# Side-chain changes in a minibinder against a DUF1893 protein

The target is a DUF1893 domain-containing protein from Bacillota.

Target sequence: MKDIDIAKELLVKEDLALVAVKNGEVVFKSKDKGIKPMYILATEMKARSYDASLADRVIGKGAAILCTYIGIKEVYGELISEGGLSILEEYKIPYTMDRSCSYIKNRDKTDYCPIEKLSLDTKDPIVLLQRIKEFFISINNN

Starting binder sequence: DTREERKRKIELFLLIFGGGDEEEFRQLANALGPLSDEEYEELYEIFKDSPEAREFLRWYRENN

Backbone model:
Amino acid sequence: MKDIDIAKELLVKEDLALVAVKNGEVVFKSKDKGIKPMYILATEMKARSYDASLADRVIGKGAAILCTYIGIKEVYGELISEGGLSILEEYKIPYTMDRSCSYIKNRDKTDYCPIEKLSLDTKDPIVLLQRIKEFFISINNN
Amino acid sequence: DTREERKRKIELFLLIFGGGDEEEFRQLANALGPLSDEEYEELYEIFKDSPEAREFLRWYRENN
């Protein structure tokens, strides 16, 4: 069974948000929504997750940028945004998905793709990681 | 914090947590600090197209 198939099966069976599998072994699991689990992979587990296969409920532009930084081998997303697809394709990370979403495509659409509400003005993972770090500092120090 | 700094904090919160539970809302509220009625209404209007942001703001008003 391929690493990506193991990750997809666990995502569903254990009702997870994110699973990373490498060499047939689970290296990370999380039920937490948002980009926080990917941030933990990128900052605390980068070496262990290098070349891993990753399954995620929702992949936006930010998550895709962090996949490039970590060196993820391939991804599955239940939902991948257009911004996420653009990054995965640019960096040649193989992917599969159930569906995609666009931030802008309906006549009065305001919330159709919640993972794209924040406009990311960078594709640099170091800049993104620094912004997330600064945010964590701001909420813990106030 | 300026209006733009507060707007950015709320946006980053939603990106990082994908919404939030009460504990996470409390952390954000503490980081924003007290808001005048005018500052609150500005944020509420800025986020008119974000139910998740408005959910936090309604919680903020009820708890602060």
């Amino acid at each position: 069974m391929k690493d990506i198939d193991i990750a997809k099966e666990l995502l569903v069976k254990e009702d997870l948000a994110l699973v990373a599998v490498k060499n047939g072994e689970v290296v990370f699991k999380s039920k937490d929504k948002g980009i926080k689990p990917m941030y933990i992979l990128a900052t605390e587990m980068k070496a262990r997750s290098y070349d891993a296969s990753l399954a995620d409920r929702v992949i936006g532009k930010g998550a895709a940028i962090l996949c490039t930084y970590i060196g993820i081998k391939e991804v599955y997303g239940e939902l991948i945004s257009e911004g996420g697809l653009s990054i995965l394709e640019e960096y040649k990370i193989p992917y599969t998905m159930d569906r995609s979403c666009s931030y802008i495509k309906n006549r009065d659409k305001t919330d159709y793709c919640p993972i794209e509400k924040l406009s990311l003005d960078t594709k640099d993972p170091i800049v993104l990681l620094q912004r997330i770090k600064e945010f964590f500092i701001s909420i813990n120090n106030n | 914090d300026t209006r733009e700094e507060r707007k950015r904090k709320i946006e980053l919160f939603l990106l990082i947590f994908g919404g939030g539970d009460e504990e996470e809302f409390r952390q954000l509220a503490n980081a924003l600090g007290p808001l005048s009625d005018e500052e609150y209404e500005e944020l509420y209007e800025i986020f008119k197209d974000s139910p998740e942001a408005r959910e936090f703001l309604r919680w903020y008003r009820e708890n602060n």

Nothing here was measured experimentally; structures and binding effects alike are computational predictions.

## The first helix and the N-terminus

Step 1 makes L15F+N30M in the starting design. Binder L15, in helix 1, rests against target I35 and L118 and shares a backbone hydrogen bond with I35, while binder N30, in helix 2, grazes target N142. The variant is predicted to lose much of its affinity, so the start remains the current lead. No reliable bound structure emerges. A rigid phenyl ring may fit poorly where leucine sat, but the two changes cannot be judged separately.

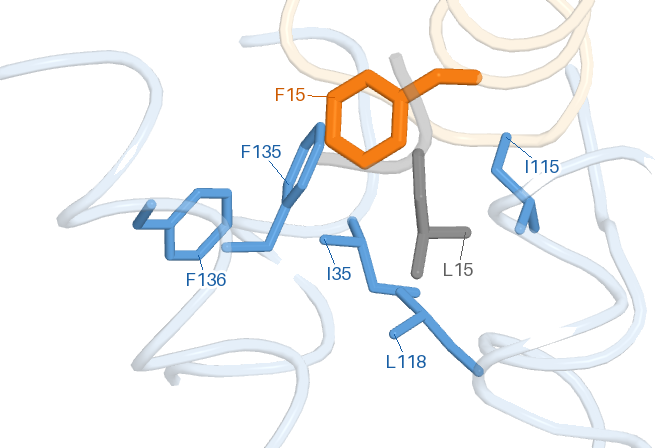
L15F is shown with the old side chain in gray, the new one in orange, and target I35, I115, L118, F135 and F136 in blue. These views use one predicted model apiece and draw its polar contacts as dashes; only those that persist from model to model count as bonds in the text.

Step 2 makes K9L in helix 1, where the lysine only brushes target F135 and S138. The change sharply decreases predicted affinity and is dropped. The binder's placement becomes uncertain, which such light contacts do not explain.

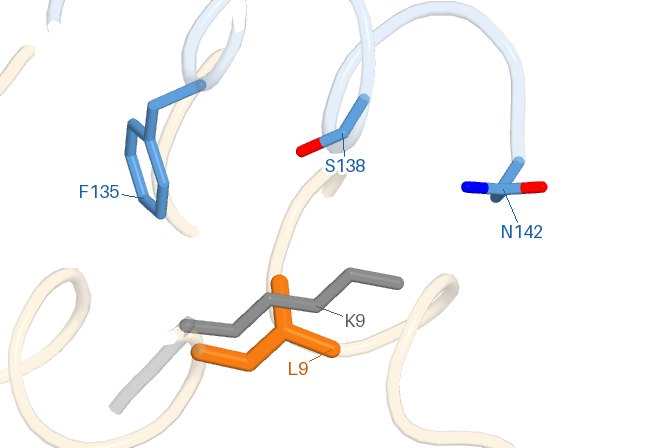
K9L is laid onto the earlier pose beside target F135, S138 and N142.

Step 3 makes L12M, replacing a helix 1 leucine that lies against target F135. With this change, binding would probably be improved, and the variant becomes the current lead. M12 keeps that contact and also reaches target R131 and I132. Elsewhere, binder Q27 meets target I139, and binder F17 loses touch with target F135. Methionine's longer, unbranched chain likely follows the surface of the target helix more closely.

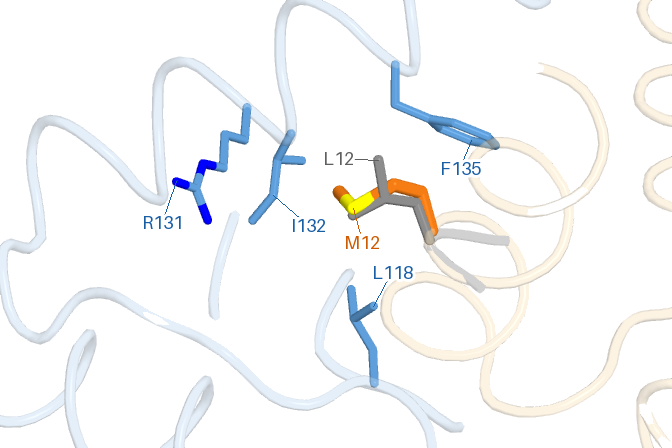
L12M is shown among target L118, R131, I132 and F135.

Step 4 makes D1M at the binder's N-terminus, which has no lasting contact with the target. Put simply, D1M is predicted to make the binder stick more tightly, and it is carried forward. M1 forms no steady contact either, but binder K9 now leans on target F135 and hydrogen-bonds to target S138. Any benefit is presumably indirect.

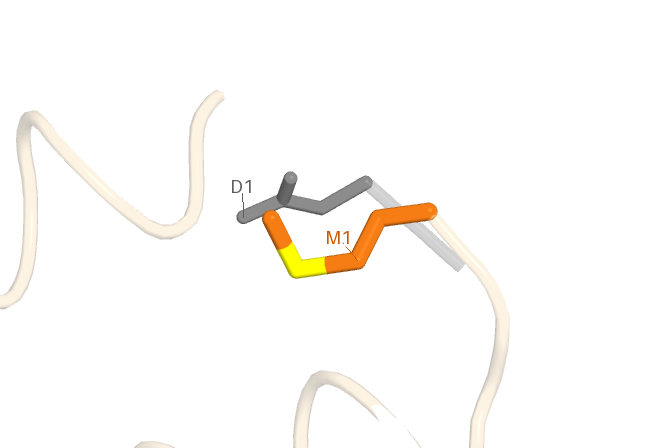
D1M is shown with no target residue near enough to draw.

## Contacts with the target's K117–L118 loop and F135 helix

Step 5 makes E11D+E52I. Binder E11, in helix 1, touches target L118, and binder E52, in helix 4, lies against target K117. The pair seems to hurt predicted binding and is not kept. D11 still meets target L118, but I52 only skims target P114, and binder K9 slips off target F135. Removing a negative charge beside the target lysine is a plausible cause, although the shorter side chain at position 11 may contribute.

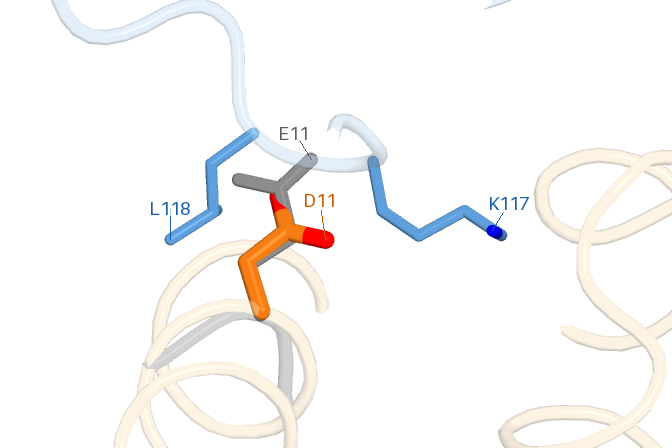
E11D is shown beside target K117 and L118.

Step 6 makes M12I, replacing the methionine that spans target R131, I132 and F135. The variant is expected to lose a great deal of affinity, so M12 stays. The complex cannot be modelled with confidence. Isoleucine is also hydrophobic, but it is shorter and branches next to the backbone, which suggests that reach and shape matter here.

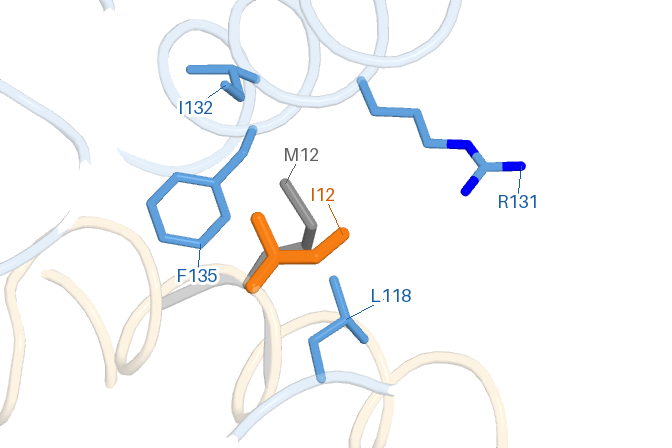
M12I is laid onto the earlier pose among target L118, R131, I132 and F135.

Step 7 makes M12N+S50N, changing the same methionine and a binder loop serine that has no steady target contact. The pair greatly decreases computed affinity and is discarded. No dependable binding arrangement is found. A short, polar asparagine probably cannot cover target I132 and F135 as methionine does, though an effect of S50N is not excluded.

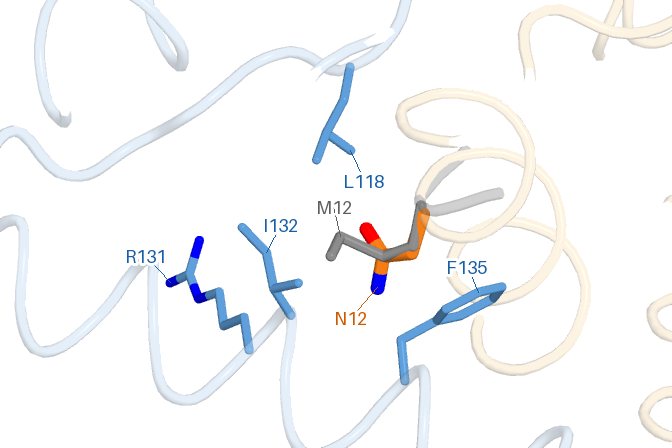
M12N is overlaid on the earlier pose with target L118, R131, I132 and F135.

Step 8 makes K9W+F17D. In the current lead, K9 contacts target F135 and S138, while F17, also in helix 1, nestles against target K36, F135, F136 and I139. If both changes were made, binding would probably be severely compromised, so neither is kept. The bound position is unresolved. Aspartate would put a charge against a largely hydrophobic patch, and tryptophan may disrupt the hydrogen bond to target S138; either could be responsible.

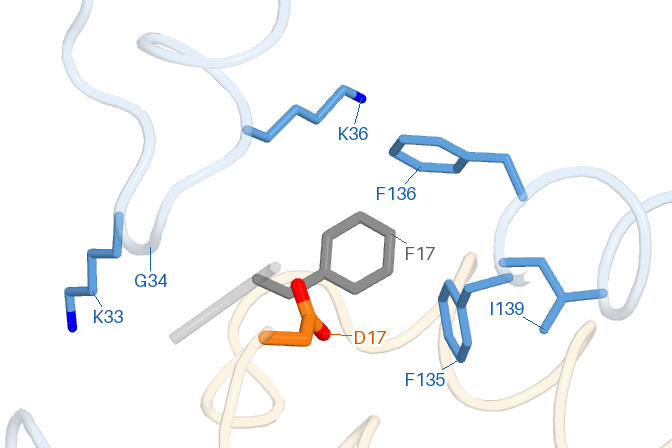
F17D is laid onto the earlier pose near target K36, F135, F136 and I139.

Step 9 makes E11I, replacing the glutamate that rests on target L118. The binder is predicted to stick far less tightly, and E11 stays. There is no trustworthy structure to inspect. Although isoleucine looks like a natural partner for leucine, glutamate may better suit a partly exposed helical site near the positively charged target K117.

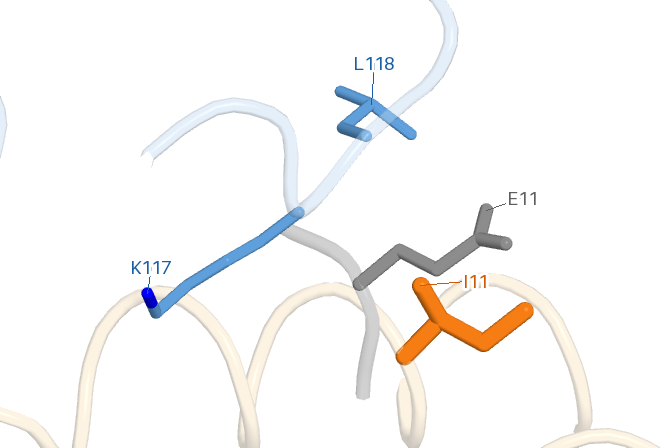
E11I is laid onto the earlier pose beside target K117 and L118.

## The hydrophobic surface around target I35 and F135

Step 10 makes L14I+L15W in helix 1. Binder L14 touches target K117, and binder L15 sits against target I35 and L118. The pair seems to help predicted binding, and both changes enter the current lead. W15 keeps the leucine's contacts, including the backbone hydrogen bond, and extends to target L120, L128 and I132. Binder I14 has no steady target contact, and binder M12 gives up target I132.

The broad indole ring plausibly fills hydrophobic space that leucine, and perhaps the phenylalanine of step 1, cannot reach. No variant separates L15W from L14I, however, so the gain belongs to the pair.

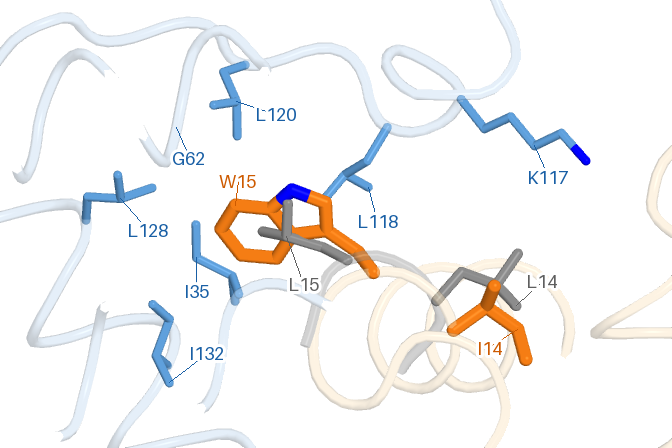
L14I+L15W is shown with target I35, G62, K117, L118, L120, L128 and I132.

Step 11 makes F17Q, removing a ring that now contacts target K36, F136 and I139. The variant is predicted to lose affinity heavily and is set aside. It has no well-defined bound position. Glutamine is uncharged, so this result, read with step 8, suggests that losing the large nonpolar surface is costly in itself.

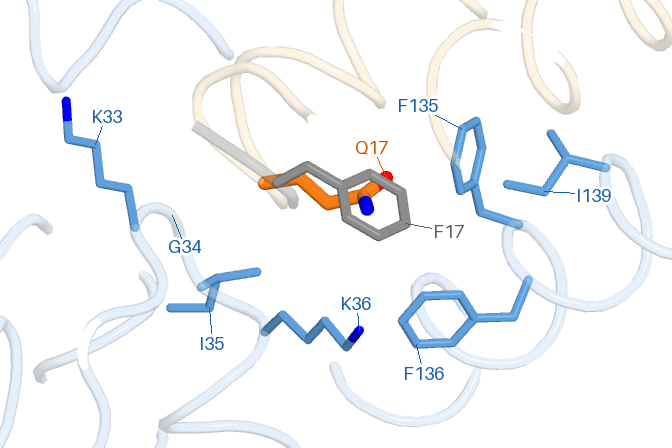
F17Q is overlaid on the earlier pose near target I35, K36, F135, F136 and I139.

Step 12 makes M12E+F13M. Binder M12 now touches target L118, R131 and F135, and its helix neighbour F13 also leans on target F135. Together the changes steeply decrease modelled affinity, and the current lead stands. The new contacts cannot be read reliably. Glutamate could in principle pair with target R131, but thinning the hydrophobic cover over target F135 likely costs more.

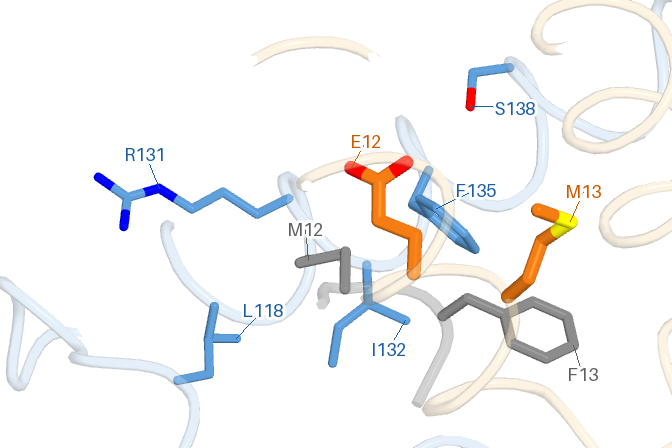
M12E+F13M is laid onto the earlier pose with target L118, R131, I132, F135 and S138.

Step 13 makes I16V+A31I. Binder I16, in helix 1, sits among target I35, I132, F135 and F136, and its backbone hydrogen-bonds to those of target I35 and K36. Binder A31, in helix 2, meets target I139. With these changes, binding would probably be badly compromised, so both are dropped. No convincing complex forms in the prediction. Valine may leave a gap, isoleucine may crowd the alanine's site, or both.

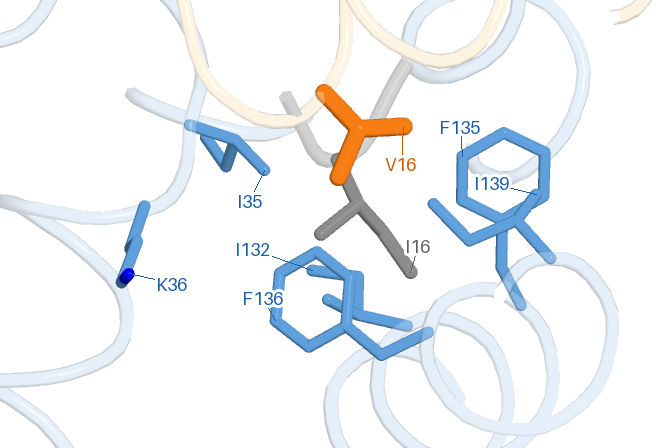
I16V is shown among target I35, K36, I132, F135, F136 and I139.

Step 14 makes K9Q+F13D. Binder K9 hydrogen-bonds to target S138, and binder F13 lies against target F135. Put simply, the pair is expected to make the binder stick much less tightly, and it is not kept. Its placement is uncertain. An aspartate facing the target's aromatic ring is a likely penalty, but step 2 shows that replacing K9 alone can also be costly.

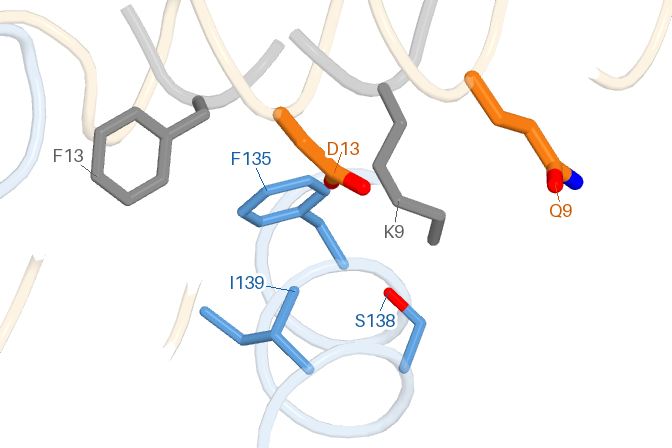
K9Q+F13D is overlaid on the earlier pose beside target F135, S138 and I139.

Step 15 makes E11I again, now with I14 and W15 present and the glutamate still touching target L118. The change seems to hurt predicted binding greatly, and E11 is retained. The bound structure is again unreliable, suggesting that the added packing nearby cannot make up for whatever glutamate provides.

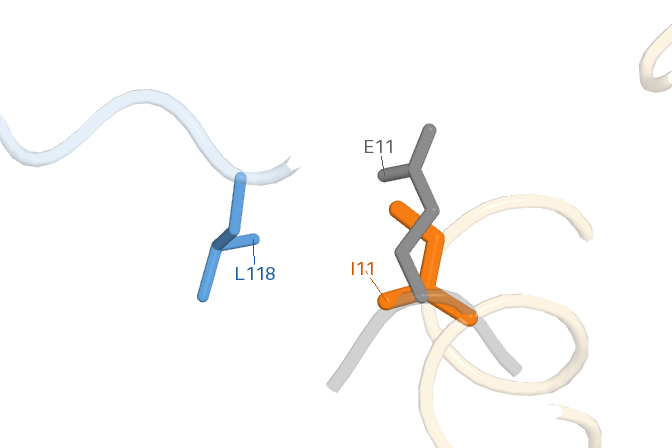
E11I is laid onto the earlier pose next to target L118.

Step 16 makes I16A, trimming the side chain that lies among target I35, I132, F135 and F136. The variant is predicted to lose much of its affinity, so I16 stays. No clear binding mode remains. Alanine can still form backbone hydrogen bonds, so the likely cause is lost hydrophobic bulk, which also fits the valine result.

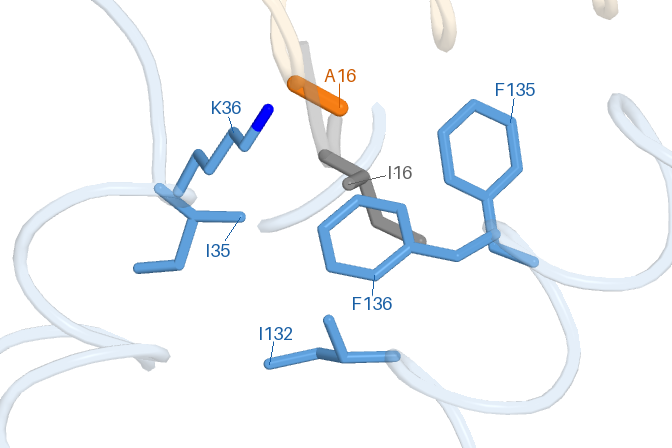
I16A is shown with target I35, K36, I132, F135 and F136.

## The second helix and the target's C-terminal end

Step 17 makes Q27F in helix 2, where the glutamine rests against target I139 and hydrogen-bonds to target N140. The change strongly decreases predicted affinity and is rejected. The binder cannot be placed with confidence. Phenylalanine lacks the amide for side-chain hydrogen bonding, and its ring may be too bulky here.

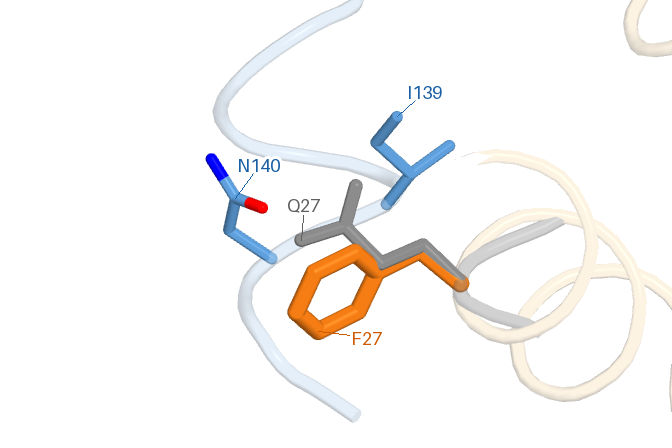
Q27F is laid onto the earlier pose beside target I139 and N140.

## The interface as a whole

The best design of the series carries D1M+L12M+L14I+L15W. It is predicted to bind far better than the start, with a confidently modelled interface.

Final binder sequence: MTREERKRKIEMFIWIFGGGDEEEFRQLANALGPLSDEEYEELYEIFKDSPEAREFLRWYRENN

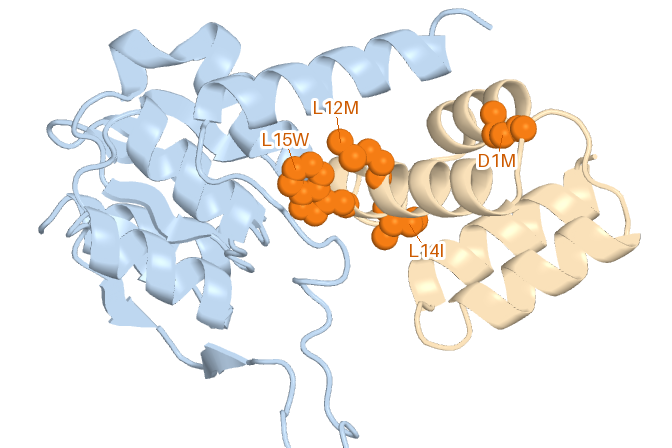
The final complex is shown with the target in pale blue, the binder in pale orange, and side chains that differ from the start as orange spheres.

The predictions favor a binder whose first helix presents well-fitted hydrophobic side chains to the target surface around I35, L118, I132, F135 and F136. On the binder, that means flexible methionine at 12, isoleucine at 16 and phenylalanine at 17, with backbone hydrogen bonds from positions 15 and 16. Tryptophan at 15 alongside isoleucine at 14, phenylalanine at 13 and a small alanine at 31 are also favored, though only paired changes support them. Methionine at 1 helps without a direct contact.

Around this core, the predictions favor keeping polar residues: binder K9 at target S138, binder E11 at target L118, binder Q27 at target N140, and binder E52 in a salt bridge with target K117. They argue against shrinking the core side chains, putting polar or charged groups in their place, or trading the surrounding polar residues for hydrophobic ones.